Q: The target is the regulatory protein RecX from Staphylococcaceae.

Target sequence: MKIKRIVKLKREMYDVLFDDGQSIKVHEESLVRYVLIPGKELDEDEFNEIVRNIQYDQAYVAAIKYISYKIRSIREMGDYLNGDYEDEVVSRTLLRLQDEGYLNDENYARSLRNTLLNTTDKGPGHLQRELKKHSIPENTIYEETEAFDELIDSERMNKLKDKFLRTHRGSYSQFKQKLREKLTQRGYRSHHFELIDFDDDFDEDSYFEKDFEKYYNRYQKKESGFKLKQKMIAAMLSKGYAYDKISEKLGGMNDG

Starting minibinder: MFTEKNKEVFQKYKEQFEEALELLKKNPEMKELFETIKEIYDRRLEYFEAYMKNLQKAFEESQ

The two are predicted to dock like this:
Amino acid sequence: MKIKRIVKLKREMYDVLFDDGQSIKVHEESLVRYVLIPGKELDEDEFNEIVRNIQYDQAYVAAIKYISYKIRSIREMGDYLNGDYEDEVVSRTLLRLQDEGYLNDENYARSLRNTLLNTTDKGPGHLQRELKKHSIPENTIYEETEAFDELIDSERMNKLKDKFLRTHRGSYSQFKQKLREKLTQRGYRSHHFELIDFDDDFDEDSYFEKDFEKYYNRYQKKESGFKLKQKMIAAMLSKGYAYDKISEKLGGMNDG
Amino acid sequence: MFTEKNKEVFQKYKEQFEEALELLKKNPEMKELFETIKEIYDRRLEYFEAYMKNLQKAFEESQ
């Protein structure tokens, strides 16, 4: 059969018309790969090969376009292609992209580490969790997570402490406890917390008075004397205030 | 170094397009197909350049 005419369609597709009245729709990649031009003669085996590979050619260019927006993991690309293509086409496309260097989970892991380090306040545990979601090999996860760990310095950790201190409203003791929780949630490890300098000049007195007044007004409605004092001590201790300060404030009230 | 394979693959693709364009250039009645093949190459170059920029940016920030 002989190609008579090639007609451009939408979305990078082409109609290839033959002298026997047949036509096929192909992707632009198929035109290039098989050099489909008017006058070309195809035997039945050549025709069947082109038809068999149309989806593969389309999937490959779709993948190249998808990676042009950002670096992708092998799993991320597989998930993208599975939306439109059969398992065989997806597997073949993923293998080709890996062979050509367009998909490399080591590059992906290193890229994510650098992004998290340079543009976020996240730590190595966050990187580990994200890489596991992308099915990155365990040795690569370990290498990049440990490299991230070694790049965490006192400057980074003290910036985070200062950031959270600016908005803290309460005891300094409670701040330290809450900070450790927040940093753990962001993926920092115990030795990173030890890089923080806790010699801040933090005045908690106004927060002590506010918390004391709040609990006193609440509890005095139903309690008095010893029971009221016990409830106040428990509540204020739970906020991280010192017993001596609480006891002194309560003793000054002389309520029996 | 992590981009050497990508550059090699794209150089091969470029050579294929250049050969196809030379063949079509010799035949005036294939002018429309010539422009079509050129458009295909330009789009693939755009994708490749965007990928290379994203890869470079991702690793430059890690110094």
């Amino acid at each position: 059969m002989k190609i008579k005419r090639i007609v451009k369609l939408k979305r990078e597709m082409y109609d290839v018309l033959f002298d026997d009245g047949q036509s096929i729709k192909v992707h632009e990649e198929s035109l290039v790969r098989y050099v489909l031009i008017p006058g070309k003669e195809l035997d039945e085996d050549e025709f069947n090969e082109i038809v068999r590979n149309i989806q593969y050619d389309q999937a490959y260019v779709a993948a190249i376009k998808y990676i042009s927006y950002k670096i992708r993991s092998i799993r991320e690309m597989g998930d993208y292609l599975n939306g439109d293509y059969e398992d065989e086409v997806v597997s073949r496309t993923l293998l080709r992209l890996q062979d050509e260097g367009y998909l490399n989970d080591e590059n992906y892991a290193r890229s994510l580490r650098n992004t998290l380090l340079n543009t976020t306040d996240k730590g190595p545990g966050h990187l580990q969790r994200e890489l596991k979601k992308h099915s990155i090999p365990e040795n690569t996860i370990y290498e990049e997570t440990e490299a991230f760990d070694e790049l965490i310095d006192s400057e980074r950790m003290n910036k985070l402490k200062d950031k959270f201190l600016r908005t803290h409203r309460g005891s300094y003791s409670q701040f330290k406890q809450k900070l450790r929780e927040k940093l753990t949630q962001r993926g920092y490890r115990s030795h990173h917390f030890e890089l923080i300098d806790f010699d801040d000049d933090f005045d908690e007195d106004s927060y002590f008075e506010k918390d004391f007044e709040k609990y006193y007004n609440r509890y005095q409605k139903k309690e008095s004397g010893f029971k009221l004092k016990q409830k106040m001590i428990a509540a204020m201790l739970s906020k991280g205030y010192a017993y001596d300060k609480i006891s002194e404030k309560l003793g000054g009230m002389n309520d029996g | 170094m992590f981009t050497e394979k990508n550059k090699e693959v794209f150089q091969k693709y470029k050579e294929q397009f250049e050969e196809a364009l030379e063949l079509l250039k010799k035949n005036p009645e294939m002018k429309e197909l010539f422009e079509t093949i050129k458009e295909i190459y330009d789009r693939r170059l755009e994708y490749f350049e965007a990928y290379m920029k994203n890869l470079q940016k991702a690793f430059e920030e890690s110094q």

All structures and binding changes here are predictions, not measurements.

The first mutant combines E39D and E61N. Binder E39 grazes target K8, and binder E61 rests against target N118. Do these mutations improve binding?

A: No, predicted binding stays about the same, so the starting design stays. D39 has no lasting contact, and N61 only brushes target N114 and N118, suggesting the original contacts contribute little.

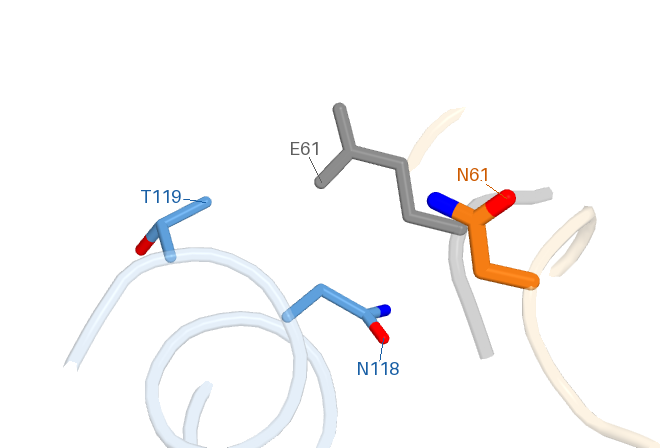
E61N is shown near target N118 and T119, with the old side chain gray, the new one orange and target residues blue. Only one of the repeated predictions is pictured each time, with dashes for its possible hydrogen bonds; some don't hold up in repeat predictions, and the text doesn't count them.

Q: Binder A50 touches target S68, while A58 meets target S111 and hydrogen-bonds through its backbone to target N114. True or false: with A50L and A58G, the binder binds less well.

A: True, predicted binding falls, and both are dropped. L50 still touches target S68, but G58 loses the hydrogen bond and most of its contact. Glycine may loosen the helix, though the bulkier leucine could also be responsible.

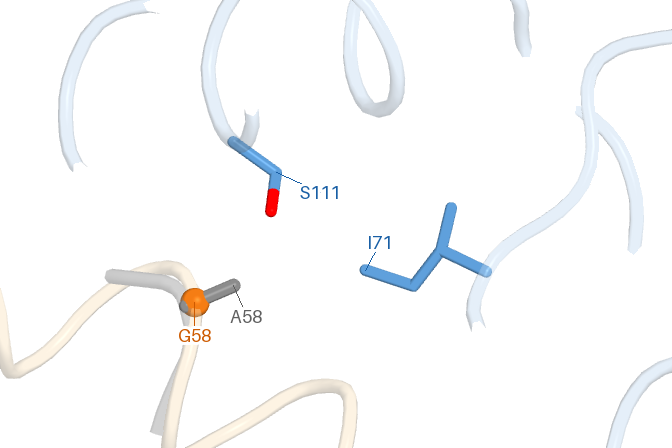
A58G is shown beside target I71 and S111.

Q: Binder F2, in a loop, grazes target N107. In the first helix, V9 touches target E100 and Q16 has no steady partner. Do F2L, V9A and Q16K disrupt association?

A: No, association is predicted to improve, making this the best design so far. L2 and A9 keep the same partners, and K16 brushes target V32, R33 and V35. Binder N6 gains a backbone-to-backbone hydrogen bond with target E100. Perhaps the smaller alanine lets the helix settle closer, but no single mutation can be credited.

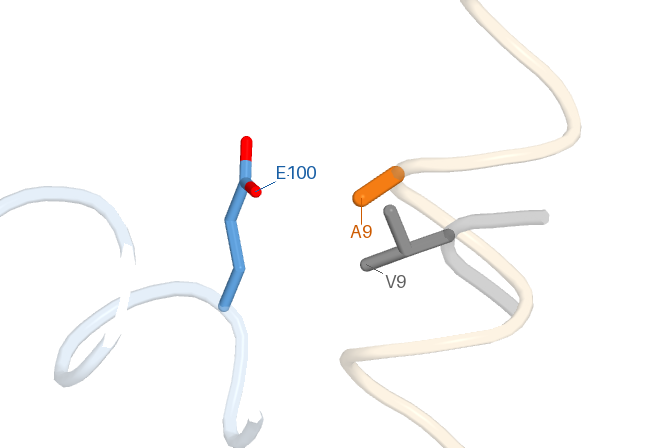
V9A appears next to target E100.

Q: Binder N6 hydrogen-bonds to the backbone of target E100 and G101 and touches target Y102. L33, in the second helix, meets target P38. Do N6P and L33Y weaken or strengthen association?

A: They strengthen it in the prediction, and both join the best design so far. P6 loses those hydrogen bonds but nestles against target G101 and Y102. Y33 spans target I6, L31, I37 and P38 and hydrogen-bonds to the backbone of target L36. A broad ring with a hydroxyl plausibly suits this hydrophobic patch, although proline may contribute too.

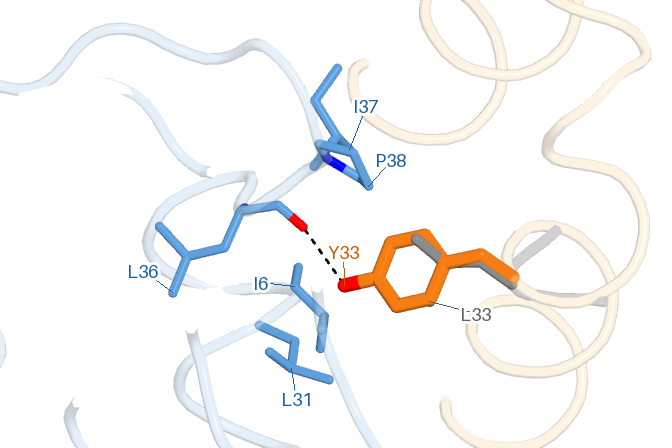
L33Y is shown among target I6, L31, L36, I37 and P38.

Q: Binder A50 touches target S68, A58 meets target S111 and N114, and F59 lies against target N107 and R110. Would A50N, A58S and F59L help or hurt?

A: Neither, really, by the prediction, so none is kept. N50 and S58 preserve the old contacts, while L59 has no steady partner, suggesting the ring there is dispensable.

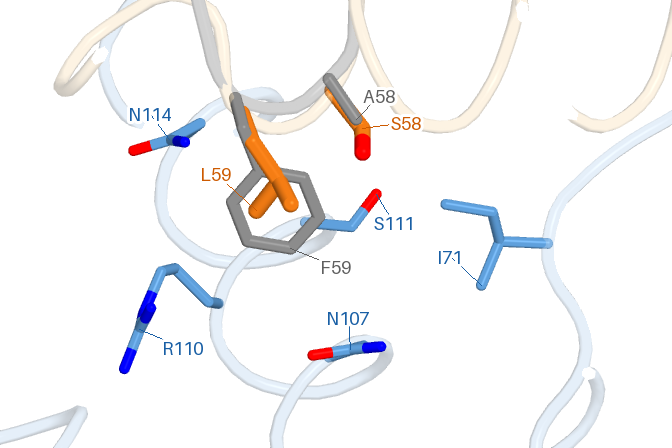
A58S and F59L appear with target N107, R110, S111 and N114.

Q: Binder D42 has no stable contact, and A58 sits against target S111 and N114. Do D42K and A58S improve binding?

A: No, computed binding is about level, and neither is retained. K42 also lacks a partner. S58 adds a hydrogen bond to target S111, which may merely replace one with water.

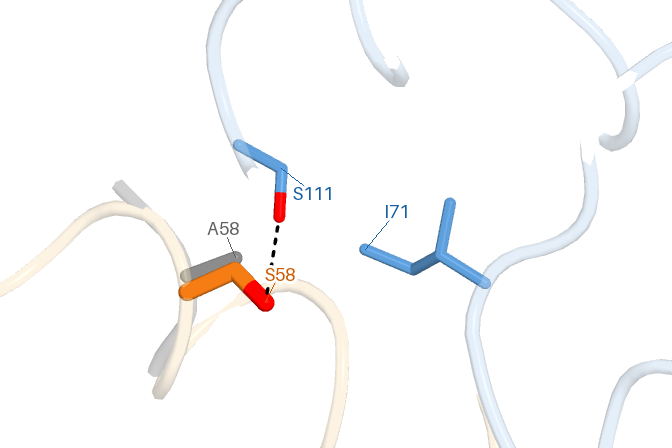
A58S is drawn beside target I71 and S111.

Q: Binder I40 touches target Y14 and E28. Y51 lies against target I67 and Y102 and hydrogen-bonds to the backbone of target G101, while A58 meets target S111 and N114. True or false: I40K, Y51E and A58L bind less well than the best design so far.

A: True, predicted binding is far worse, and all are discarded. The binder shifts: K40 forms salt bridges with target E12 and E28, E51 meets target I71, and L58 touches target N114. Binder Y33 loses part of its hold. Replacing hydrophobic packing with charges is a likely cause, but the mutations' effects cannot be separated.

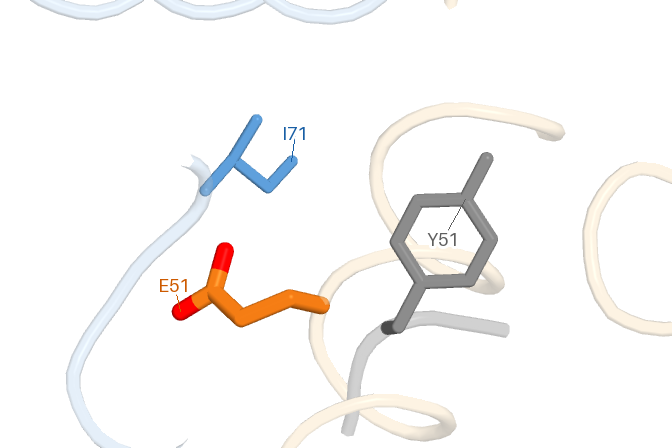
Y51E is shown near target I71, with the old binder laid onto the new pose.

Q: Binder A20 grazes target V35 and I37, loop residue M30 touches target P38, and Y51 engages target I67, G101 and Y102. Do A20I, M30F and Y51F disrupt association?

A: No, modelled association is essentially unaffected, and none carries forward. I20 reaches target V32 and V35, and F30 stays on target P38. F51 loses the hydrogen bond but keeps target I67 and Y102, so the ring probably matters more than the hydroxyl.

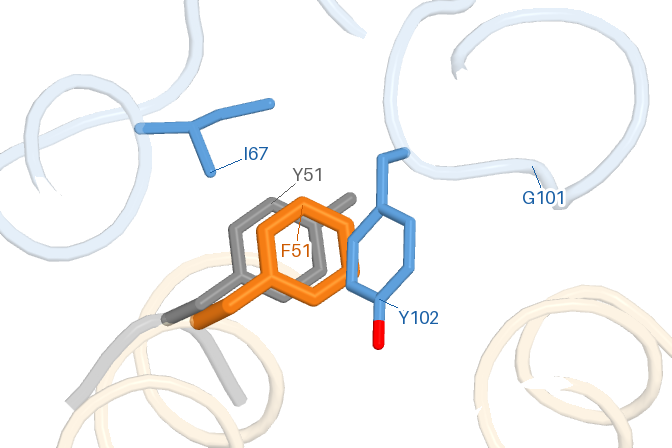
Y51F appears with target I67, G101 and Y102.

Q: Binder A58 meets target S111 and N114, F59 meets target N107 and R110, and E60 has no regular partner. Do A58S, F59L and E60K weaken or strengthen association?

A: They are predicted to do neither and are set aside. S58 now hydrogen-bonds to target N107, while L59 and K60 make no lasting contact. This end of the helix seems tolerant.

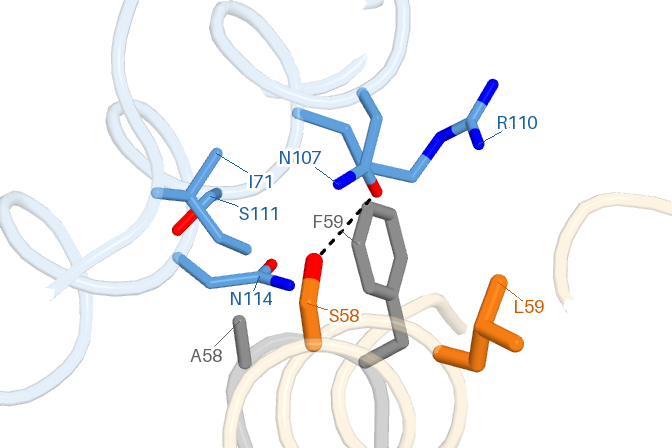
A58S and F59L are drawn near target N107, R110, S111 and N114.

Q: Binder L23 touches target I37, M30 touches target P38, and A58 contacts target S111 and N114. Would L23I, M30F and A58S help or hurt?

A: Neither, as modelled, so the best design so far stands. I23 and F30 keep the same partners, and S58 hydrogen-bonds to target S111 and N114. The hydrophobic replacements probably do much the same job as the originals.

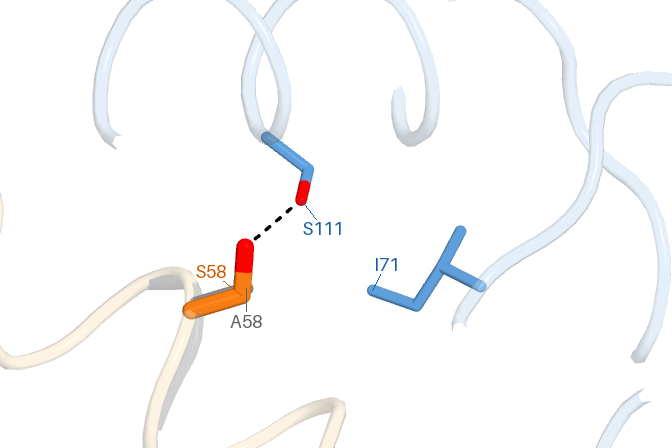
A58S appears alongside target I71 and S111.

Q: Binder Y13 rests on target V32, which F17 grazes. Binder R44 forms a salt bridge with target E29 and touches target V61. Do Y13N, F17N and R44Y improve binding?

A: No, predicted binding is much worse, and none is kept. N13 only brushes target Y60 and R96, and N17 grazes target V32. Y44 touches target E28 and V61 but trades the salt bridge for a hydrogen bond. Losing positive charge beside these glutamates, aromatic cover over target V32, or both could explain the drop.

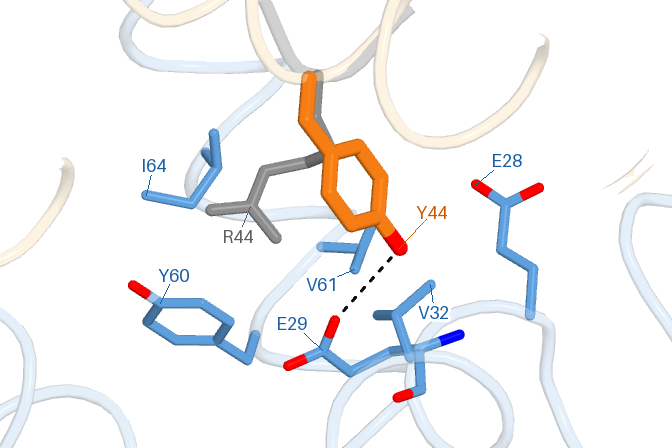
R44Y is shown among target E28, E29, V32 and V61.

Q: Binder A58 still contacts target S111 and N114, and F59 target N107 and R110. True or false: A58S and F59L alone reduce binding.

A: False; the mutant is expected to bind about as well, though it is not adopted. S58 keeps alanine's contacts and L59 just skims target N107, again suggesting that the ring adds little.

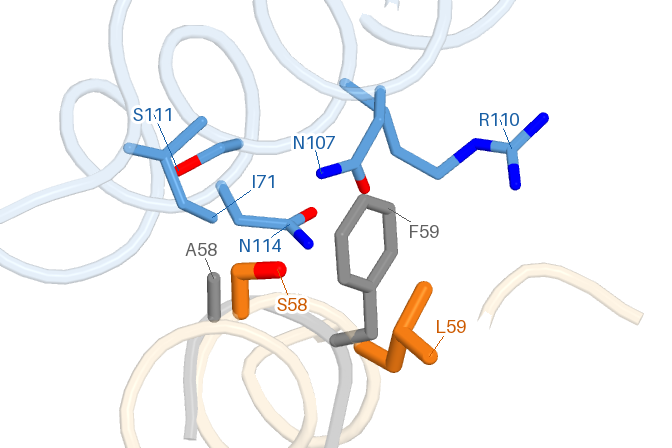
A58S and F59L are shown beside target N107, R110, S111 and N114.

Q: Binder A20 lightly contacts target V35 and I37, and F59 rests on target N107 and R110. Do A20I and F59L disrupt association?

A: No, predicted association hardly changes, and neither stays. I20 settles against target V32 and V35, while L59 only brushes phenylalanine's partners. Binder R43 loses its salt bridge to target E12. These changes may be minor or may cancel out.

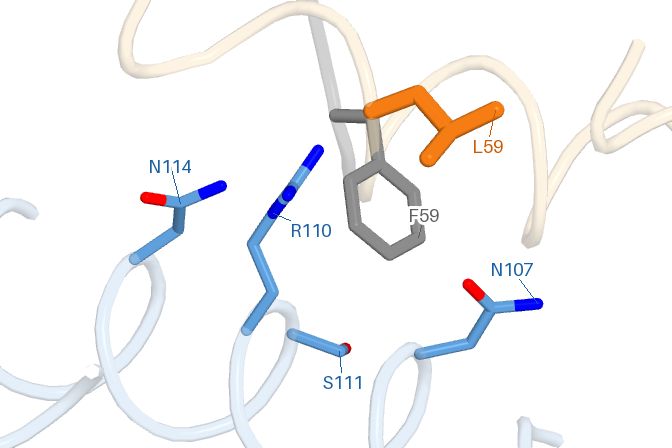
F59L appears near target N107, R110, S111 and N114.

Q: Binder K5 touches target G101, F17 skims target V32, and E61 meets target N118. Do K5R, F17H and E61H weaken or strengthen association?

A: Neither, in the prediction, so they are left out. R5 touches target D99 and hydrogen-bonds to its backbone, H17 lies on target V32, and H61 keeps target N118. The new contacts appear to be worth about as much as the old.

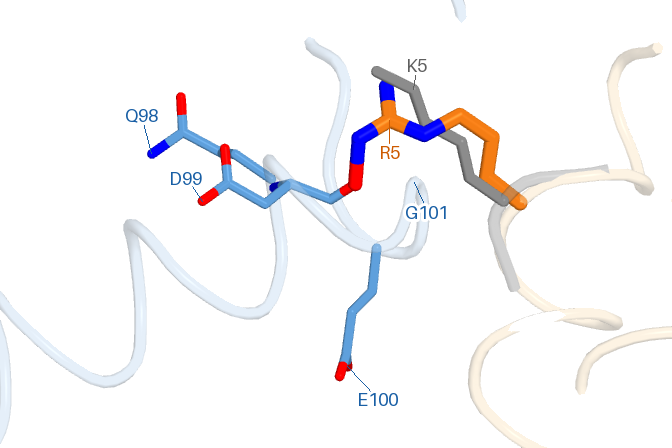
K5R is drawn with target Q98, D99, E100 and G101.

Q: Binder L2 grazes target N107, F48 lies against target Y102, and F59 meets target N107 and R110. Would L2V, F48Q and F59R help or hurt?

A: Neither; computed binding is similar, and none is adopted. V2 still grazes target N107, and R59 has no stable partner. Q48 both touches and hydrogen-bonds to target Y102, which may make up for the lost ring.

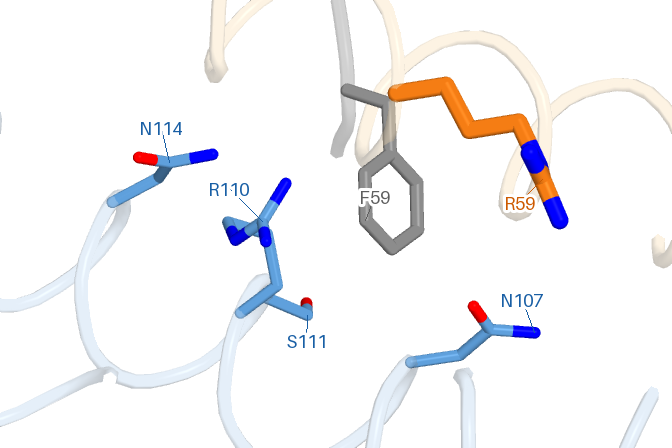
F59R is shown near target N107, R110, S111 and N114.

Q: Binder F10 only brushes target Y102, while F48 rests against it. Do F10K and F48L improve binding?

A: No, predicted binding falls sharply, and both are rejected. K10 hydrogen-bonds through its backbone to target Y102, and L48 touches target I64 and Y102. Binder K5, K16 and E19 lose their contacts with target G101, V32 and V35, respectively. The local contacts don't explain so large a loss. F10 may support the binder's own fold, but neither mutation is tested alone.

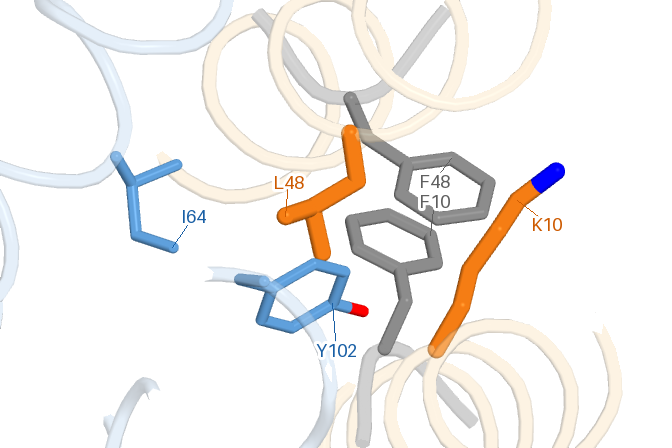
F48L and F10K appear with target I64 and Y102.

Q: Which design is best overall?

A: The one carrying F2L, N6P, V9A, Q16K and L33Y. It is predicted to bind far better than the start, with a confidently modelled interface.

Final sequence: MLTEKPKEAFQKYKEKFEEALELLKKNPEMKEYFETIKEIYDRRLEYFEAYMKNLQKAFEESQ

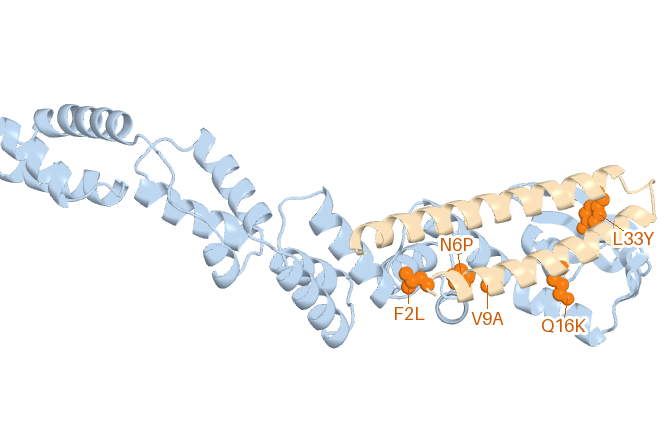
The whole final complex shows the target in pale blue and the binder in pale orange, with mutated side chains as orange spheres.

Q: What does this target want from a binder?

A: The predictions favor hydrophobic cover alongside well-placed positive charge. Binder Y33 covers the patch around target L31 and I37, and a ring at binder position 51, tyrosine or phenylalanine, meets target I67 and Y102. Binder Y13 covers target V32, I40 lies against target Y14, and R43 and R44 pair with target E12, E28 and E29. Compact P6 and A9 fit beside target E100 to Y102. Binder Y47 and N54 also engage the region around target S68, but are never varied.

Binder positions 59 and 61 tolerate several side chains, and 58 accepts alanine or serine. Because the mutations come in groups, the warnings are inferences: the predictions favor avoiding charge at binder positions 10, 40 and 51, avoiding glycine or leucine at 58, and not giving up the rings at 13 and 17 together with the arginine at 44.